Shaping a nanobody against a DUF3791 protein

A valine ends the target chain, placing a branched, oily side chain beside backbone atoms that can form hydrogen bonds. The target is a DUF3791 domain-containing protein from Prevotellaceae, possibly a single domain of it, and the binder is a 118-residue nanobody. Every structure and outcome here was computed rather than measured, so anything said about binding is a prediction.

Target sequence: MDAKLKDMAEYIVIAIHEFAKRHQLEEEQAYRYLNHYKAIDFLENQYDVAHTQSFDDIIEGLTALCQRHGGALV

Starting nanobody: EVQLVESGGGLVQAGGSLRLSCAASGFIFSDSGMGWYRQAPGKQRVVVASIGSDGFKDYPDSVKGRFTISRDNAKNTVYLQMNSLKPEDTAVYYCAKLDTDDPSKYHWGQGTQVTVSS

The two are predicted to dock like this:
């Protein structure tokens, strides 16, 4: 497996976990929500920048991204 | 002024069904996320369903497959269809407008009692 792909996959798993913690969700709920709003795709496409930021900032940005497209979480 | 009025609660035997309604006013309903919460005696109020302004729905595992949230933006109303009810579903059910990360600051309705007998 490409080392960058492995690092990115691990990063995304952690981001889902942190999003679930922030919003008091089960991890599967967080995944379904983030996937529905293309937030997983966003993290993949912006990985080179995203992984250099704090998780607090990333989760805040993901919340705003989903909310702009009609998501219920604030 | 935000107003939320729940209705449709009652007494039902285990395995039965109920449909709750929440009439909303005082805000742009189509722009807001909405949720259903419940509070059993002596317990904290917990979420049982959420729906985004885009219609995306989600549920905790305890009710997934049995409860369905829906909204009718033309009537400013959110619904909760509850099927296969169990005694542990007994609670006061509240409708909420989801507009803050602090549920203590939600606009809550007065609640509607659901009692499921064994």
């Amino acid at each position: 497996m490409d080392a960058k792909l492995k690092d990115m996959a691990e990063y995304i798993v952690i981001a889902i976990h942190e999003f679930a913690k922030r919003h008091q969700l089960e991890e599967e709920q967080a995944y379904r929500y983030l996937n529905h709003y293309k937030a997983i795709d966003f993290l993949e496409n912006q990985y080179d920048v995203a992984h250099t930021q704090s998780f607090d900032d990333i989760i805040e940005g993901l919340t705003a991204l989903c909310q702009r497209h009609g998501g219920a979480l604030v | 002024e935000v107003q939320l009025v729940e209705s449709g609660g009652g007494l039902v035997q285990a395995g039965g069904s109920l449909r709750l309604s929440c009439a909303a006013s005082g805000f742009i309903f189509s722009d807001s996320g909405m949720g259903w919460y419940r509070q059993a005696p002596g317990k904290q109020r917990v979420v049982v369903a959420s729906i985004g302004s885009d219609g995306f729905k989600d549920y905790p595992d305890s009710v997934k497959g049995r409860f369905t949230i829906s909204r009718d933006n033309a009537k400013n109303t959110v619904y909760l269809q509850m099927n296969s009810l169990k005694p542990e579903d007994t609670a006061v059910y509240y409708c909420a407008k989801l507009d803050t990360d602090d549920p203590s600051k939600y606009h809550w309705g007065q609640g509607t009692q659901v009692t499921v007998s064994s």

Residues are numbered sequentially along each chain, not by an antibody scheme. The starting design could not be placed on the target with confidence.

Trial 1 made the edit F56N in the binder's CDR2, replacing an aromatic ring that had no reliable contacts with a small amide. It scored below the start. The variant had no settled position either, so contacts could not explain the difference.

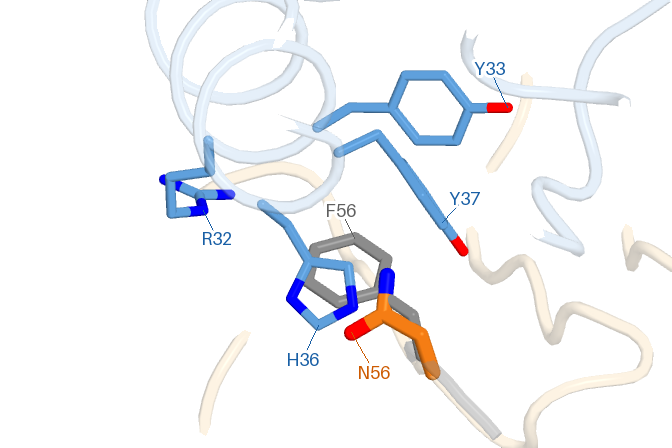
F56N near target R32, Y33, H36 and Y37, with the old side chain gray, the new one orange and target residues blue. Only one of the repeated predictions is pictured each time, with dashes for its possible hydrogen bonds; the text counts only contacts that most of the models share.

Trial 2 tried L98A, shortening a CDR3 leucine whose contacts were likewise unknown. The variant scored far above the start and became the running best. It took up a definite position, with A98 against target V74. The leucine had probably been too bulky for this close approach.

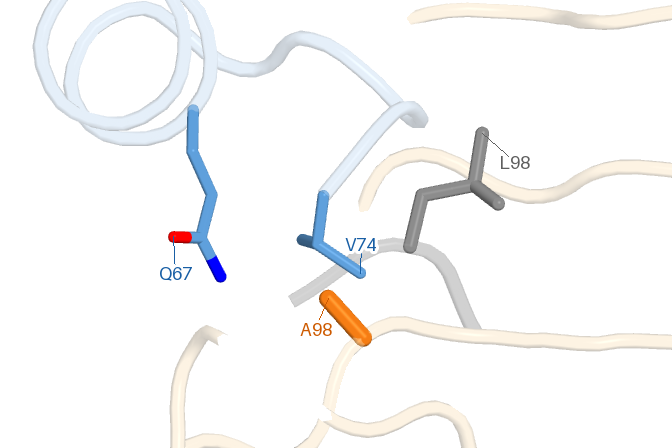
L98A beside target Q67 and V74, with the old binder laid onto the new pose.

In trial 3, A98Q exchanged that alanine, resting on target V74, for a longer, polar residue. This scored below the running best. Glutamine packed against target Q67 and V74 and hydrogen-bonded to the V74 backbone, while the binder's D99 backbone bonded to Q67. Fitting it in may have cost more than those bonds repaid.

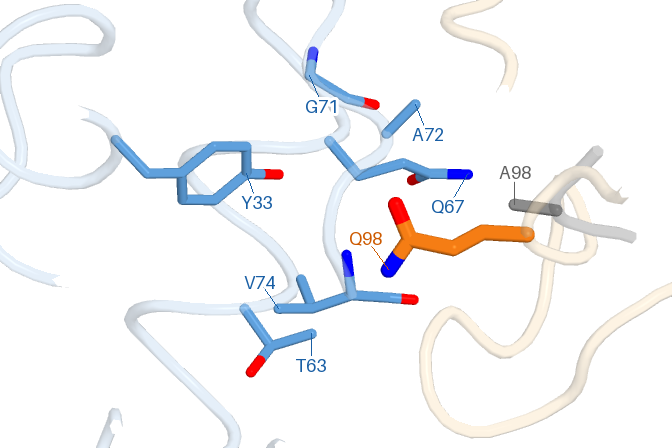
A98Q among target residues including Q67, A72 and V74.

Trial 4 introduced G33W in CDR1, where glycine grazed the target loop of G70, G71 and A72. The design scored far below the running best and lost its defined placement. There was probably no room for tryptophan so near that loop.

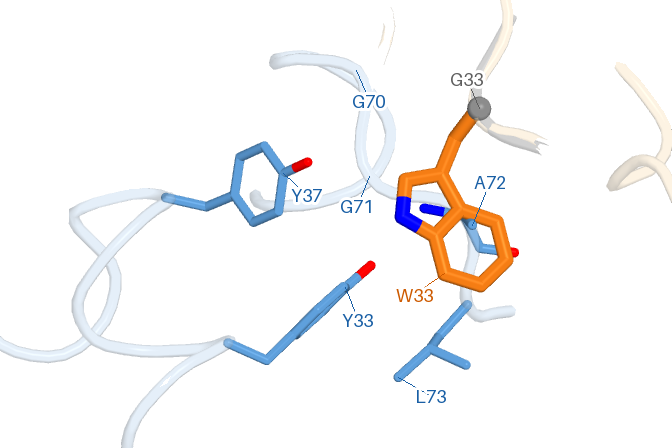
G33W laid onto the earlier pose, near target G70, G71 and A72.

Trial 5 paired D102E with P103V in CDR3. D102 had no lasting target contact, and P103 only brushed target Q67 and V74. Together the edits scored above the running best, and both were carried forward. E102 still had no steady partner, but V103 packed against target E60. In CDR2, D54 gained packing and a hydrogen bond with target Y37, and F56 met target Y33. Removing proline may have let CDR3 relax, though neither edit was tested alone.

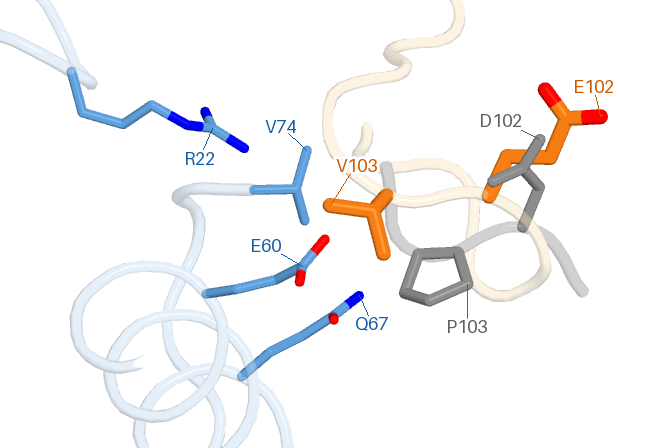
D102E and P103V with target R22, E60, Q67 and V74.

Two binder glycines changed in trial 6, through G33D and G52F. G33 lay lightly against target G70 to A72, and G52 in CDR2 skimmed target Y37 and G70. The pair scored far below the running best, with no dependable pose. A buried charge, a crowded ring or both could have been responsible.

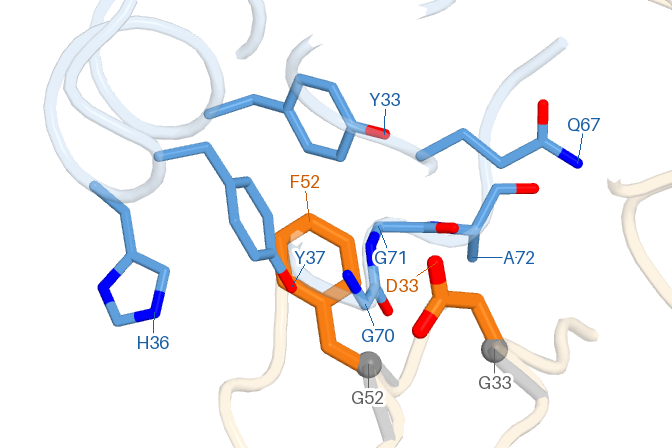
G33D and G52F laid onto the earlier pose, near target Y37, G70, G71 and A72.

Trial 7 made M34W, enlarging a CDR1 residue that scarcely reached target A72. It scored below the running best. Tryptophan touched A72 just as faintly. Binder Y106 gained a hydrogen bond to the A72 backbone, but binder F56, A98 and V103 lost their packing with target Y33, V74 and E60, respectively. The extra bulk seems to have shifted the neighboring loops.

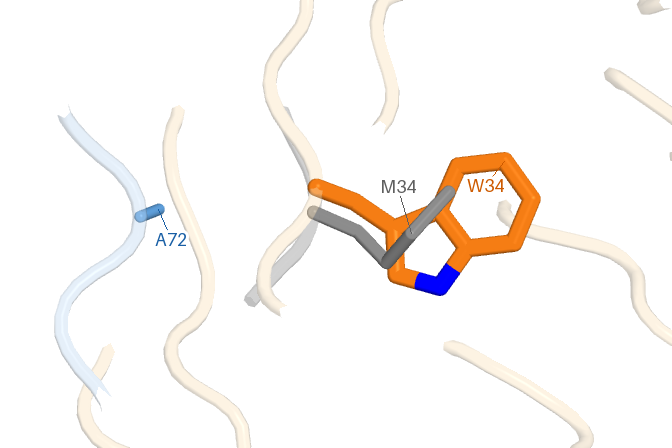
M34W beside target A72.

Trial 8 combined F56H and A98I. F56 lay against target R32, Y33, H36 and Y37, and A98 against target V74. Scoring far below the running best, the variant could no longer be placed reliably. Histidine is more polar than phenylalanine, and isoleucine restored bulk at 98, so either might have done the damage.

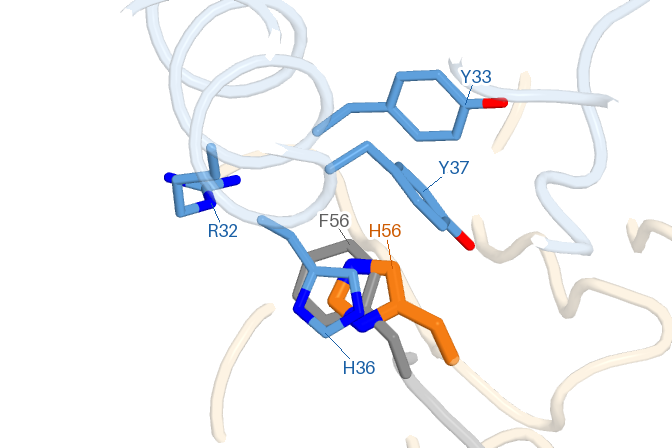
F56H with target R32, Y33, H36 and Y37.

In trial 9, S53H altered a CDR2 serine whose backbone hydrogen-bonded to that of target G70. The result scored far below the running best. Histidine kept the bond, packed against G70 and bonded to the target H69 backbone. However, binder D54 lost its hold on target Y37, and F56 left target Y33. Gains on the target's loop apparently came at the expense of its helix.

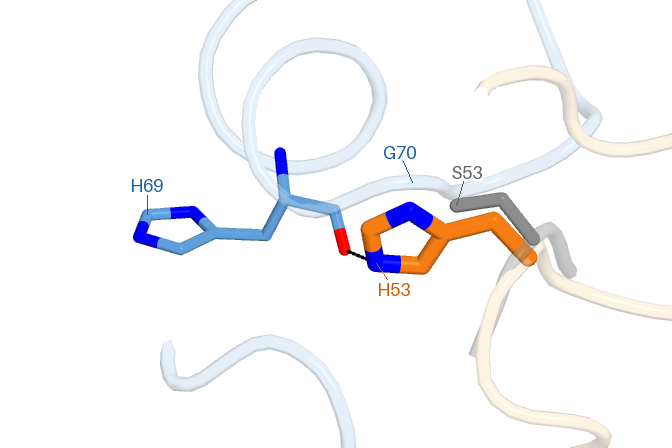
S53H beside target H69 and G70.

Trial 10 tested Y106V in CDR3, where tyrosine packed against target V74 and hydrogen-bonded to its backbone. This edit scored above the running best and was kept. Valine retained the packing, while the binder's own framework Y37 now bonded to the V74 backbone and packed there too. Binder Q44 also reached target Q24, although D54 lost target Y37 and F56 lost target Y33. The smaller residue probably let the target's tail settle against the framework.

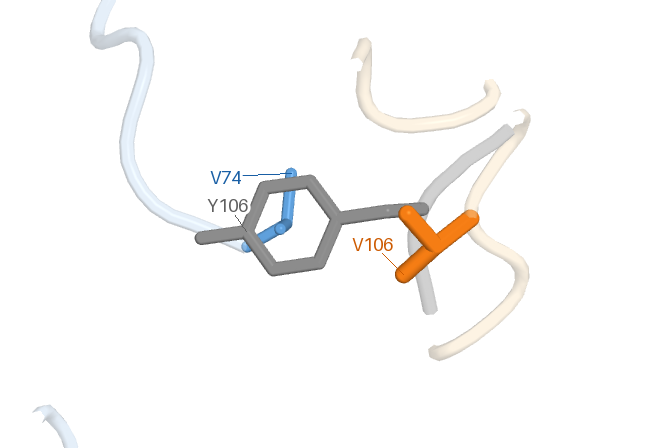
Y106V beside target V74, with the old binder laid onto the new pose.

Trial 11 joined S53H to D54Y. S53 had its backbone bond to target G70, and D54 by now hydrogen-bonded to target H36. The combination scored far below the running best and yielded no trustworthy pose. S53H had already fared badly in an earlier design, so this trial could not establish the tyrosine's share.

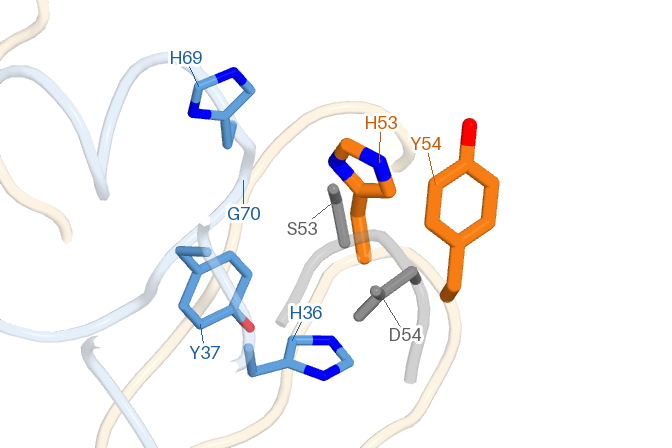
S53H and D54Y laid onto the earlier pose, near target H36, Y37, H69 and G70.

Trial 12 brought D58W in CDR2 and A96V in CDR3. D58 formed a salt bridge with target R32, while A96 had no steady partner. The design scored below the running best. W58 spread over target L25, Q29, Y33 and L73 and bonded to the Q29 backbone, and V96 grazed target A72 and V74. Hydrogen bonds appeared elsewhere, but the salt bridge went, as did the backbone bonds from binder R45 to target Q24 and binder S53 to target G70. Those losses may have outweighed the added surface.

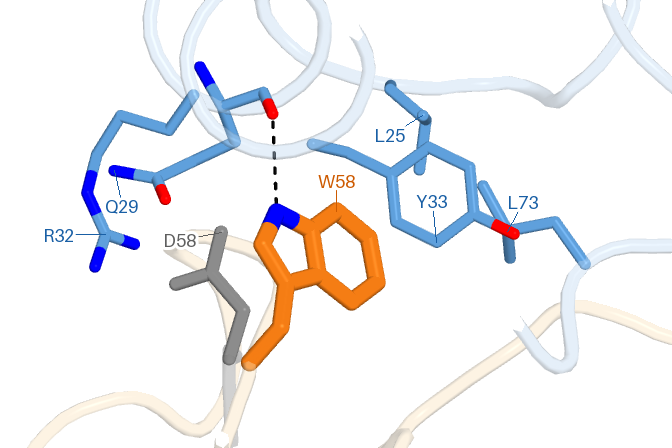
D58W with target L25, Q29, R32, Y33 and L73.

In trial 13, G35S added a small side chain to a CDR1 glycine in faint contact with target A72. It scored below the running best. Serine hydrogen-bonded to the A72 backbone and nothing was visibly lost, so the contacts did not explain the drop.

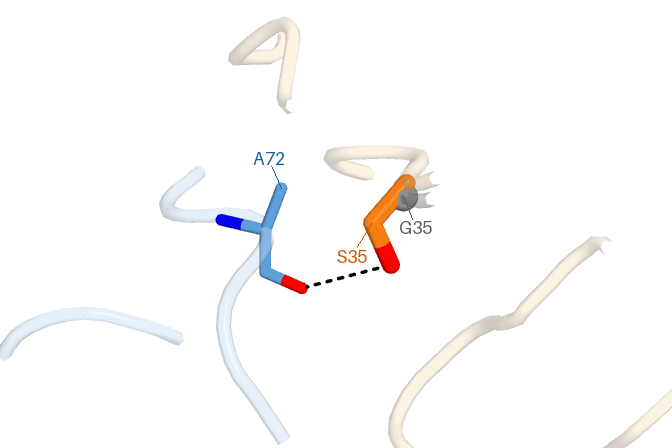
G35S beside target A72.

Trial 14 made S53I and V103I, at the serine bonded to target G70 and a valine now only brushing target E60. The variant scored about level with the running best, which stayed in place. I53 kept the backbone bond and packed against G70, I103 had no steady contact, and binder R45 lost its bond to target Q24. Gains and losses may have cancelled, and size alone seemed unlikely to explain histidine's effect at 53.

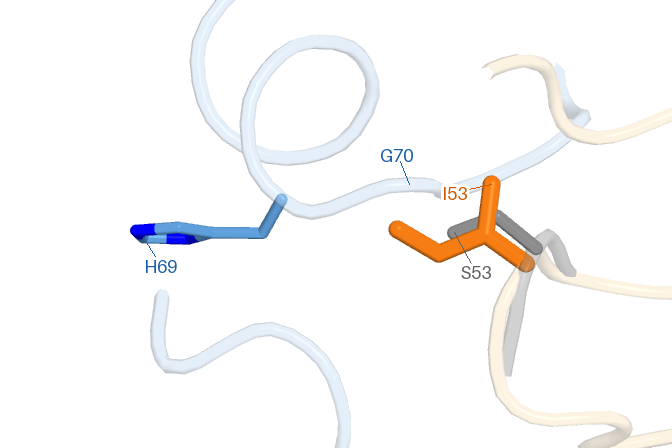
S53I beside target H69 and G70.

Trial 15 repeated A98Q, with the alanine now packed against target Q67. Again it scored below the running best. Glutamine kept that contact, and binder D54 and F56 regained target Y37 and Y33. The contacts gave no clear cause, but the result fitted a preference for a small residue at 98.

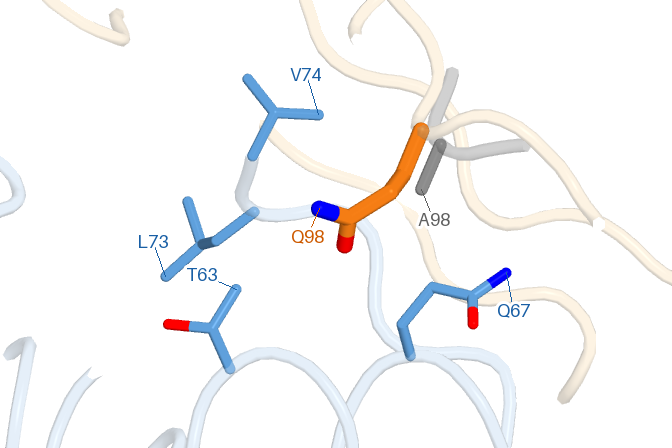
A98Q with target T63, Q67, L73 and V74.

Trial 16 applied D54Y alone, replacing the aspartate that hydrogen-bonded to target H36. This scored far below the running best, and the nanobody's placement became uncertain. A large ring probably could not stand in for a short, charged hydrogen-bond acceptor beside that helix.

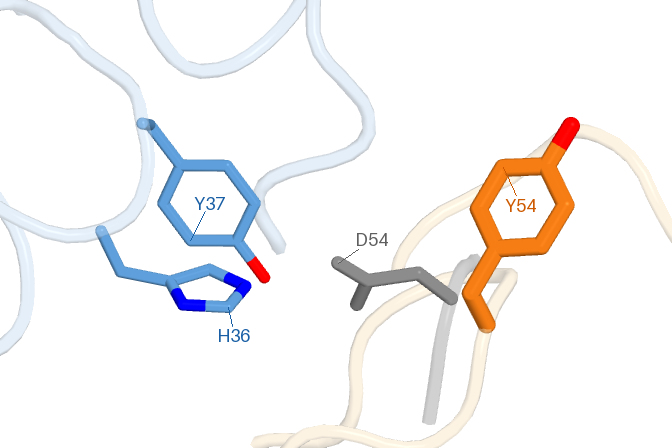
D54Y laid onto the earlier pose, near target H36 and Y37.

Trial 17 combined G52W and V103K. G52 skimmed target Y37 and G70, and V103 just reached target E60. The pair scored far below the running best. W52 pressed against target Y33, H36, Y37 and G70 to A72, K103 packed against E60, and binder S50 and D58 found new partners. Meanwhile binder Y37 lost its bond to target V74, and Q44 and R45 lost target Q24. Tryptophan may have levered the framework away, though its effect was not isolated.

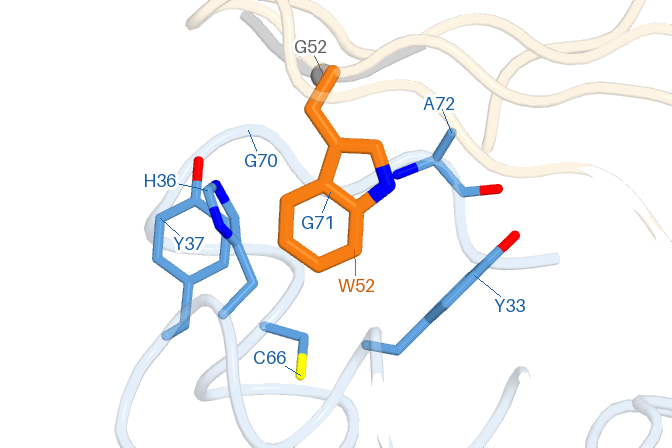
G52W among target residues including Y33, H36, Y37 and G70 to A72.

The best design overall came from trial 10. It carried L98A, D102E, P103V and Y106V, scored far above the start and had a confidently predicted interface.

Final nanobody: EVQLVESGGGLVQAGGSLRLSCAASGFIFSDSGMGWYRQAPGKQRVVVASIGSDGFKDYPDSVKGRFTISRDNAKNTVYLQMNSLKPEDTAVYYCAKADTDEVSKVHWGQGTQVTVSS

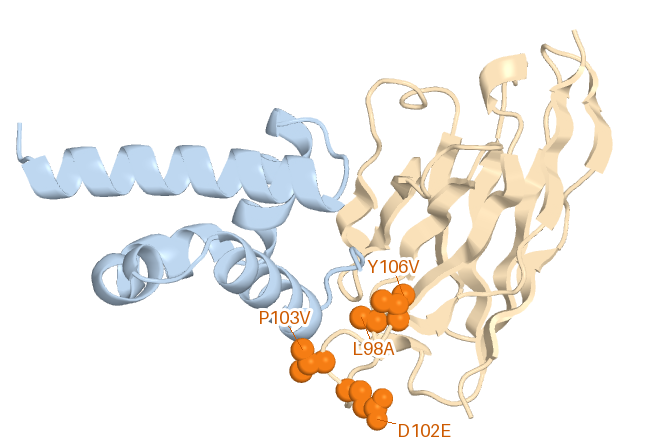
The final complex, with the target pale blue, the binder pale orange and side chains that differ from the start as orange spheres.

The predictions favor a binder that makes room for the target's terminal V74 and surrounds it with nonpolar surface. Binder V106, Y37 and W108 did this, with Y37 also bonding to the valine's backbone and a small alanine at 98 lying against target Q67. The framework carried more of the interface through Q44, R45 and V46 at target Q24, and V47 at target L73. In CDR2, the favored pattern is a backbone bond from 53 to target G70, a short acceptor at 54 for target H36, a phenyl ring at 56 against target R32, H36 and Y37, and an acid at 58 for R32. Binder D61 and K64 sat near like charges, target E26 and R32, but neither was varied.

The predictions argue against larger residues at binder position 98, tryptophan at 34, histidine at 53 and tyrosine at 54. They also favor keeping glycine at 33, 35 and 52, facing the target's G70 to A72 loop, although 52 was only changed in paired edits. Added contacts often came with poorer outcomes, so a close, uncrowded fit appears to matter more here than extra surface.